The target is a response regulator from Deinococcus sonorensis, possibly a single domain of it.

Target sequence: MLSAPDLLLVEDNNATGTLILSALSYVTPAPRCQIVPSGEAALSVLSAAEGPAQWPRLIVLDLILPGMSGFSLLRHLSDHPQLCRIPVVVLSVSHAEDDILASYKGYASSYLVKPHTFDDWVHMFQALLDFWLRTATLVPRRL

Starting minibinder sequence: MKKRLTMIFILRSEETVKEYELSSSFDDSEDGSYVKAYVKLMKEAREIVSKLPEKYKVRLIFLVGESPENEQ

Predicted structure:
């Protein structure tokens, strides 16, 4: 019945999650987005999927999470033989050098700094999704 | 104040690694200037990837630094 989401958003802040969902509704075409509030919830959703057809095509991950750290989630995903194929974009509040370095050591595909205005969220997500979801040469293939 | 958003664009296949460095200036005191630079670089990266004959695993590393064009 339910199709796989295009985007899995890992974000515990309700206000940020609501803002992102609203911004995504203005992206063309609008993606199907599922939000989970923790790394543990993200792993639960990914583990319950019955195979690659039910996995999200992109994960957007806030590093600041309760419980399991976002870096621990990154490591878990990168070590998984199949889930490692899902691109992970880290979402952060700043260009802090330590967070950038840690994200790339954790094998993040990219890093996104949270903008300040709703319009900027829409513009950034449009560009992000055009690249990661709508560029045919990036779509993983089964061999 | 002028800043430089640099994207190091890394493409990996089984036999090949390709790297591109792309950059765009932004003014850190202007709202939306960072986002315009980000959007520009993402469009350029998409154009590059769209022309490739093979599928690559991709990383986009963003760095912010001082612009060499800052006035003294």
């Amino acid at each position: 019945m339910l199709s796989a989401p295009d985007l899995l958003l890992v974000e515990d802040n309700n206000a940020t999650g609501t803002l992102i969902l609203s911004a995504l509704s203005y992206v063309t075409p609008a993606p199907r987005c599922q939000i989970v509030p923790s790394g543990e919830a993200a792993l639960s959703v990914l583990s319950a999927a019955e195979g690659p057809a039910q996995w999200p095509r992109l994960i957007v991950l806030d590093l600041i999470l309760p419980g399991m750290s976002g870096f621990s989630l990154l490591r878990h995903l990168s070590d998984h033989p199949q889930l490692c194929r899902i691109p992970v974009v880290v979402l952060s509040v700043s260009h802090a050098e330590d967070d950038i370095l840690a994200s790339y050591k954790g094998y993040a595909s990219s890093y996104l700094v949270k903008p300040h205005t709703f319009d900027d969220w829409v513009h950034m997500f449009q560009a992000l999704l055009d690249f990661w979801l709508r560029t045919a040469t990036l779509v993983p293939r089964r061999l | 104040m002028k800043k430089r958003l640099t994207m190091i664009f890394i493409l990996r296949s089984e036999e090949t690694v390709k790297e591109y460095e792309l950059s765009s200036s932004f003014d850190d005191s202007e709202d939306g200037s960072y986002v315009k630079a980000y959007v520009k670089l993402m469009k350029e990266a998409r154009e590059i990837v769209s022309k490739l004959p093979e599928k690559y695993k991709v990383r986009l590393i963003f760095l912010v630094g001082e612009s060499p064009e800052n006035e003294q």

Nothing here is measured in a lab: the structures and the effects of the mutations are all computed predictions.

The first trial changes Val58 to Ile and Leu60 to Ile in the binder's third strand. Both original residues pack on target Phe131 and Trp132, and Val58 also reaches target Leu138. Calculations indicate that the pair disfavors complex formation. The aromatic contacts survive, but position 58 loses Leu138 and position 60 loses backbone hydrogen bonds to target Tyr104 and Ser110. Shape is the likely problem, though either mutation could be responsible. The starting design remains the parent.

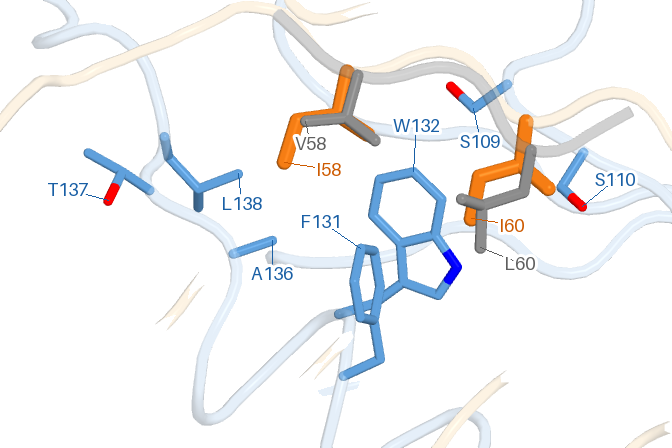
Val58 to Ile and Leu60 to Ile with target Phe131, Trp132 and Leu138, showing old side chains in gray, new ones in orange and target residues in blue. Throughout, dashed lines are the polar contacts of just the one model drawn; only those that persist from model to model count as bonds in the text.

The next trial changes Ile61 to Ala, at a strand position that rests against target Tyr104. With this mutation in the binder, predicted affinity falls. Ala61 makes no lasting target contact, and binder Val58 loses target Trp132. A methyl group is probably too short to support the strand against the tyrosine ring.

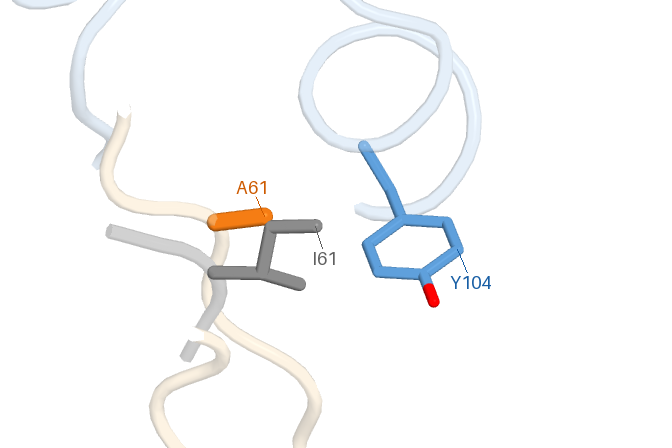
Ile61 to Ala with target Tyr104.

Tyr34 to Thr and Met42 to Val are tried together in the binder's helix. Tyr34 lies against target His95 and Val113, and Met42 against target Ala127, Leu128 and Phe131. The pair is predicted to be highly detrimental to binding. No reliable pose emerges, so new contacts cannot be read. Both replacements are shorter and beta-branched, which may cost both packing and helix stability.

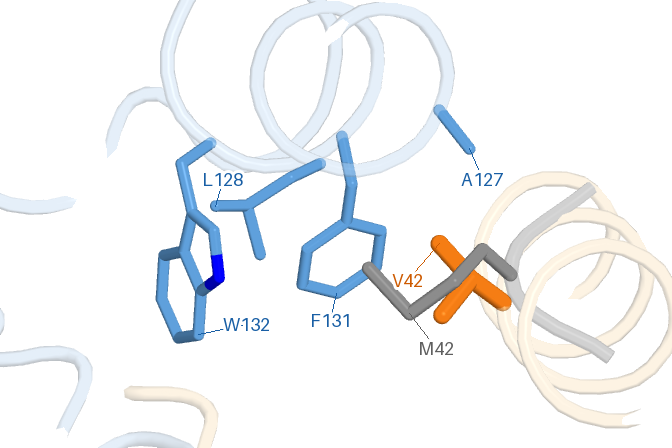
Met42 to Val with target Ala127, Leu128, Phe131 and Trp132.

Lys55 to Ile alters a binder loop residue that leans on target Thr137. Its computed effect is to strengthen binding. Ile55 forms a backbone-to-backbone hydrogen bond with Thr137. A less flexible, nonpolar residue may help settle the loop along this largely uncharged stretch of the target. This design becomes the parent.

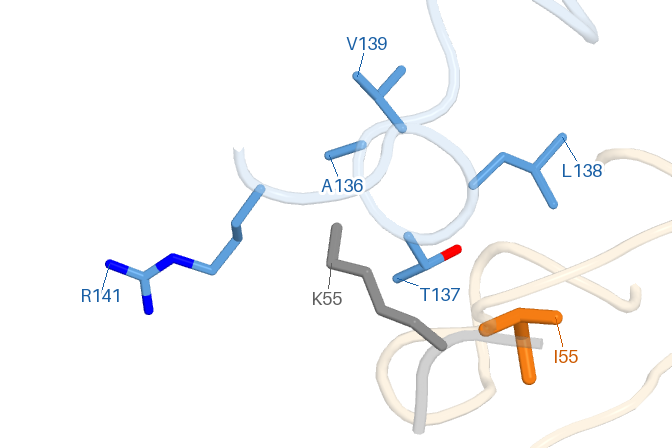
Lys55 to Ile with target Thr137, Leu138 and Val139.

Leu60 to Trp enlarges the residue that sits on target Phe131 and Trp132 and pairs its backbone with target Ser109. Calculations indicate that this strongly disfavors the complex. Trp60 touches target Ser110, Leu128 and Trp132, but loses Phe131 and its backbone hydrogen bonds. The indole seems too bulky to fit while the strand stays paired.

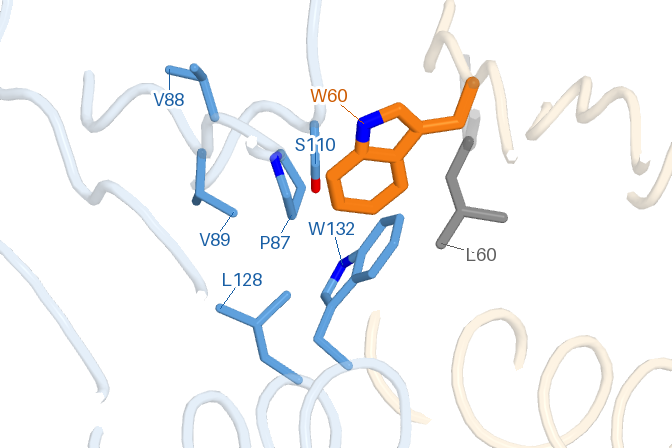
Leu60 to Trp with target Ser110, Leu128 and Trp132, the old binder overlaid on the new pose.

Another trial combines Ser23 to Thr with Leu60 to Ile. Ser23, in the binder's second strand, has no regular target contact, while Leu60 packs on target Phe131 and Trp132. When you put both into the parent, predicted affinity rises. Thr23 also stays off the target. Ile60 keeps the aromatic contacts and the pairing with target Ser109, and trades backbone hydrogen bonds to target Tyr104 and Ser110 for packing on Ser110. Binder Asp31 gains a hydrogen bond to target His116.

Beta-branched residues suit strands, which may help, but neither mutation is isolated, and Ile60 was also part of the unfavorable first trial. Both are carried forward in the new parent.

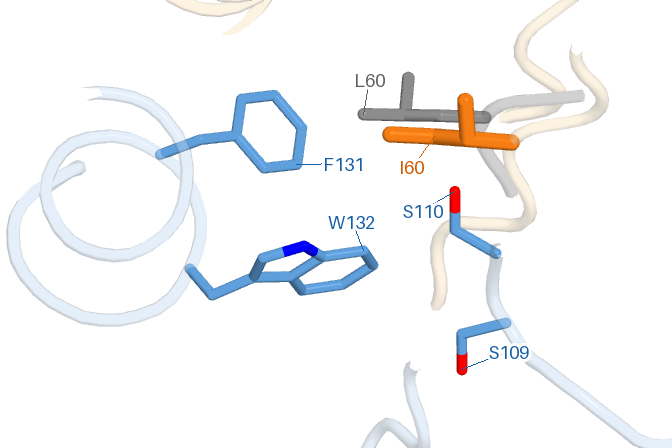
Leu60 to Ile with target Ser109, Ser110, Phe131 and Trp132.

Phe26 to Gln changes another second-strand residue with no persistent target contact. Applied to the parent, it is predicted to be detrimental to binding. Gln26 makes no steady contact either, and the bond from binder Asp31 to target His116 disappears. Direct contacts offer little explanation, though the ring may support the binder's own fold.

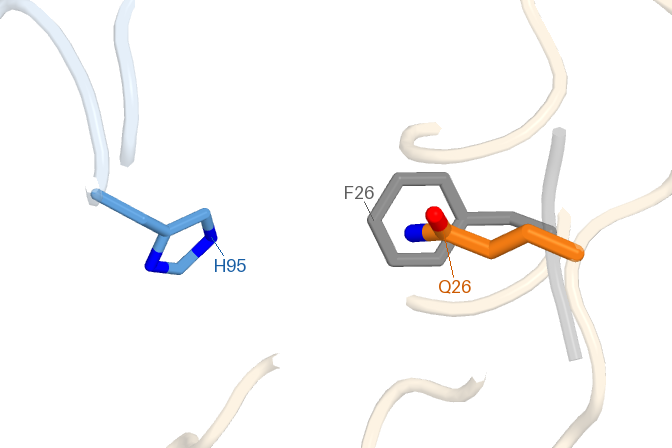
Phe26 to Gln with target His95.

Phe62 to Leu concerns a third-strand residue that packs on target Tyr111 and hydrogen bonds to it through the backbone. The mutation leaves predicted binding about as it is. Leu62 keeps both interactions, so an aromatic ring appears unnecessary here. The parent retains Phe62.

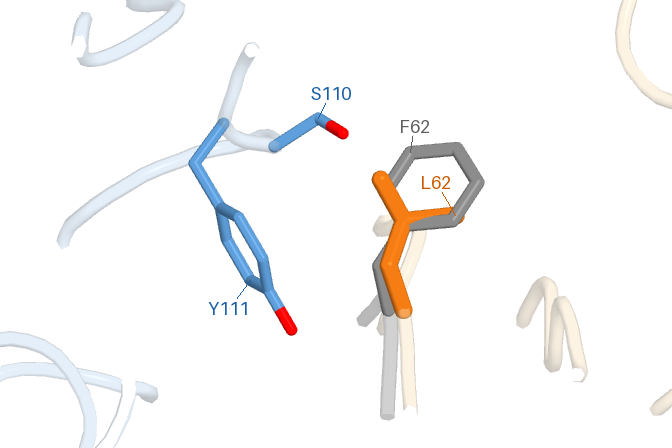
Phe62 to Leu with target Ser110 and Tyr111.

Val58 to Ile is now paired with Phe62 to Leu. In the parent, Val58 sits on target Phe131 and Trp132, and Phe62 on target Tyr111. Calculations indicate that the combination disfavors complex formation. Ile58 adds target Leu138, but binder Ile55 loses that contact and its bond to target Thr137, while Leu62 only grazes the target. Since Leu62 alone is neutral, suspicion falls on Ile58, whose extra carbon may crowd the neighboring loop.

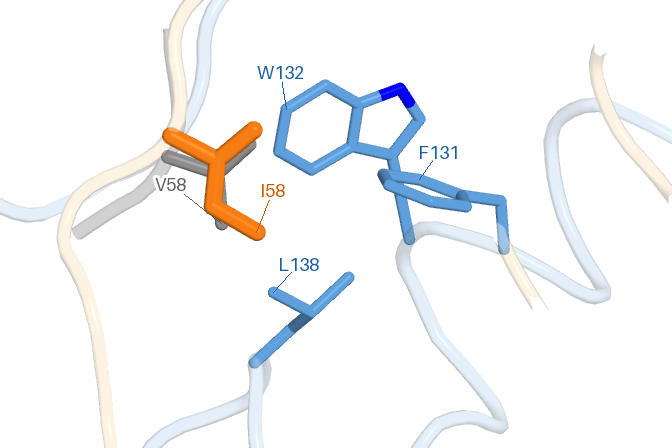
Val58 to Ile with target Phe131, Trp132 and Leu138.

Arg46 to Ala is tried with Phe62 to Leu, the latter again at the contact with target Tyr111. From the binder's helix, Arg46 hydrogen bonds to target Thr135 and the backbone of target Asp130 and Arg134, and packs on all three and on Phe131. With both mutations in place, predicted affinity falls sharply. Ala46 and Leu62 only brush the target, and binder Val49 and Ile55 lose their bonds to target Thr137. Removal of the arginine's hydrogen bonds is the likelier cause.

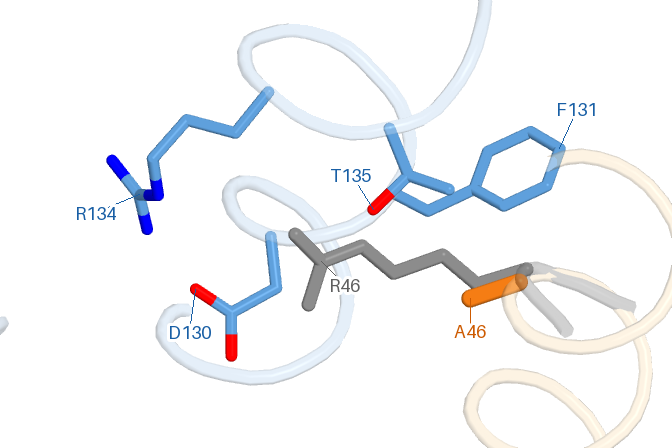
Arg46 to Ala with target Asp130, Phe131, Arg134 and Thr135.

The following trial joins Arg46 to Ala with Ser50 to Lys. Arg46 grips the end of the target helix around Asp130 and Arg134, while Ser50, a turn further along the binder's helix, skims target Thr135 and Thr137. The pair is predicted to be detrimental to binding. Ala46 packs only on Thr135, and Lys50 scarcely reaches that residue, so the lysine does not appear to replace the lost hydrogen bonds.

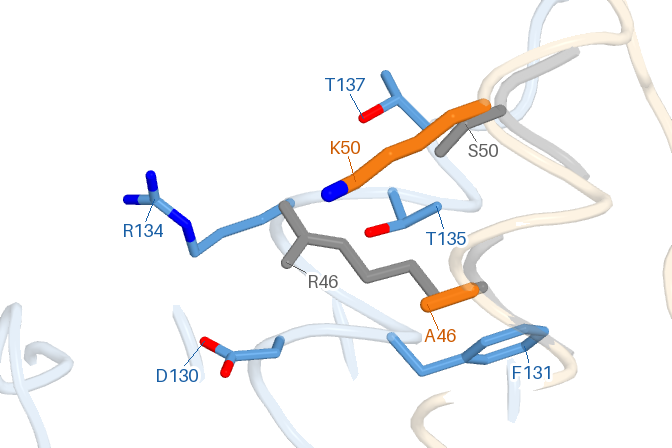
Arg46 to Ala and Ser50 to Lys with target Asp130, Arg134, Thr135 and Thr137.

Arg46 to Ala is then tried alone, removing the side chain that bonds to target Asp130, Arg134 and Thr135. Its computed effect is to weaken binding greatly. Only packing on Thr135 remains, and nearby binder residues lose contacts with target Thr137 and Val139. The arginine probably caps exposed backbone carbonyls at the helix end and steadies the adjoining loop. The contacts do not explain why the loss is milder with Lys50.

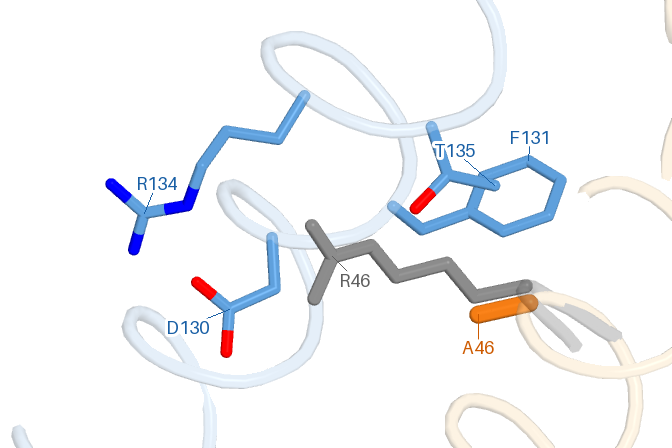
Arg46 to Ala with target Asp130, Phe131, Arg134 and Thr135.

Arg59 to Pro alters a third-strand residue that lies against target Gly106. Calculations indicate that it strongly disfavors complex formation. The binder shifts, and Pro59 has no consistent target contact. Binder Arg46 gains a salt bridge to target Asp130, but loses its bond to that residue's backbone and its packing on target Phe131. Proline, with a constrained backbone and no amide hydrogen, probably distorts the strand.

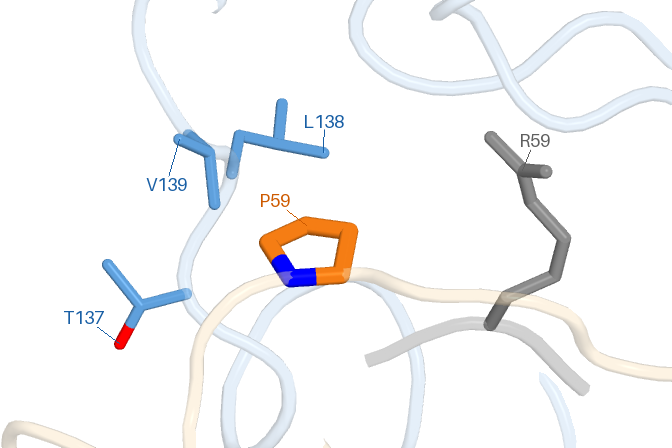
Arg59 to Pro with target Thr137, Leu138 and Val139, the old binder overlaid on the new pose.

Tyr34 to Glu and Arg59 to His come together, replacing residues that touch target His95 and Val113, and target Gly106, respectively. When you introduce them, predicted affinity drops steeply. Glu34 hydrogen bonds to His95 but loses Val113, and His59 bonds to the backbone of target Ala108. These new bonds may not repay the lost packing, although the two mutations' effects cannot be separated.

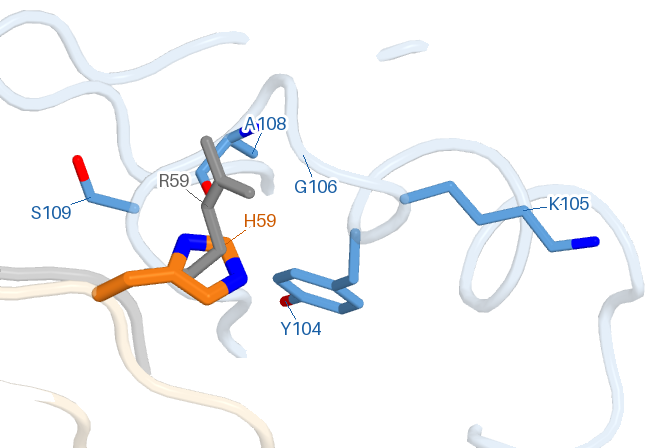
Arg59 to His with target Tyr104, Gly106 and Ala108.

Ile55 to Ala trims a loop residue that, in this parent, packs on target Leu138 and pairs its backbone with target Thr137 and Val139. It is predicted to be detrimental to binding. Ala55 keeps the backbone bonds but loses Leu138, suggesting that the nonpolar side chain contributes in its own right.

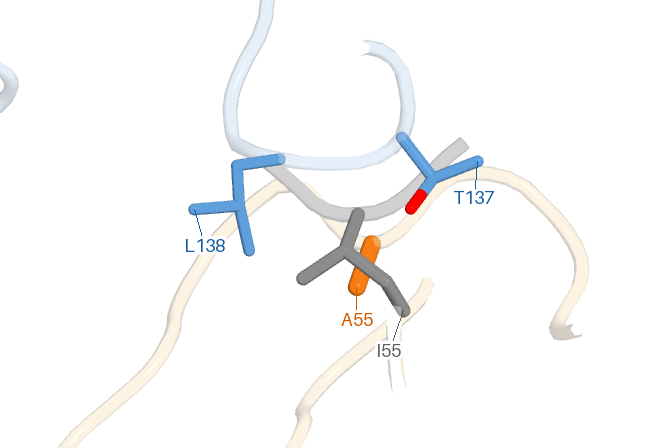
Ile55 to Ala with target Thr137 and Leu138.

Arg46 to Thr is combined with Phe62 to Leu. Arg46 bonds to target Asp130, Arg134 and Thr135, and Phe62 lies on target Tyr111. Together the mutations weaken predicted binding. Leu62 keeps its contacts, whereas Thr46 makes only glancing ones, and the binder loop around Ile55 rearranges its contacts. Threonine is polar but probably too short to do the arginine's job.

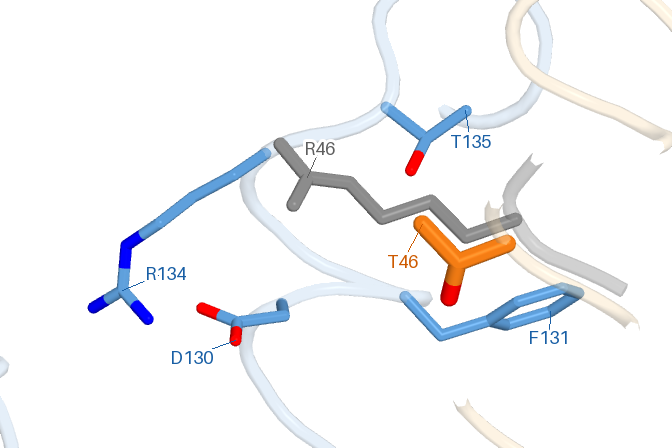
Arg46 to Thr with target Asp130, Phe131, Arg134 and Thr135.

The best design overall carries Ser23 to Thr, Lys55 to Ile and Leu60 to Ile. It is predicted to bind better than the starting design, with a confidently modelled interface.

Final sequence: MKKRLTMIFILRSEETVKEYELTSSFDDSEDGSYVKAYVKLMKEAREIVSKLPEIYKVRIIFLVGESPENEQ

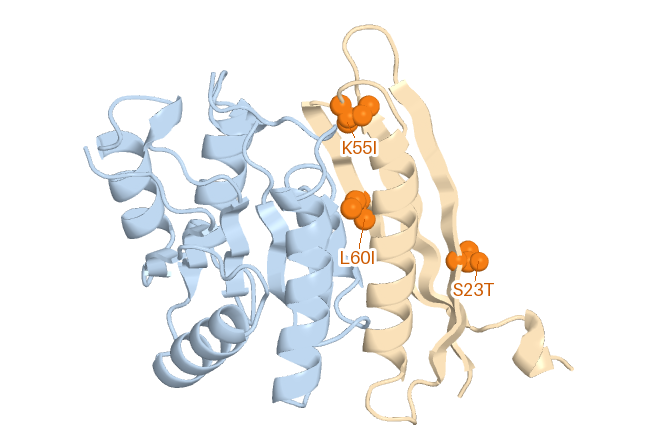
The final complex, with the target in pale blue, the binder in pale orange and the side chains that differ from the start as orange spheres.

The predictions favor a binder that covers target Phe131 and Trp132 with closely fitted nonpolar side chains: Val at 58 and Ile or Leu at 60, with Met42, Ala45 and Val49 adding to the cover on Phe131. Binder Tyr34, Val35, Tyr38 and Val39 extend the packing toward target His95, Val113 and Met124. The third strand does best with its backbone paired to target Ser109, Ile kept at 61, and Phe or Leu at 62 against target Tyr111. The end of the target helix favors the reach and hydrogen bond donors of Arg at 46, and the target loop at Thr137 to Val139 favors backbone pairing supported by Ile at 55.

The predictions argue against Trp at 60, Pro at 59, Ala at 55 or 61, short residues at 46 and probably Ile at 58. They also favor keeping Phe26 despite its lack of steady target contact and, on the evidence of paired mutations only, Tyr34 and Met42.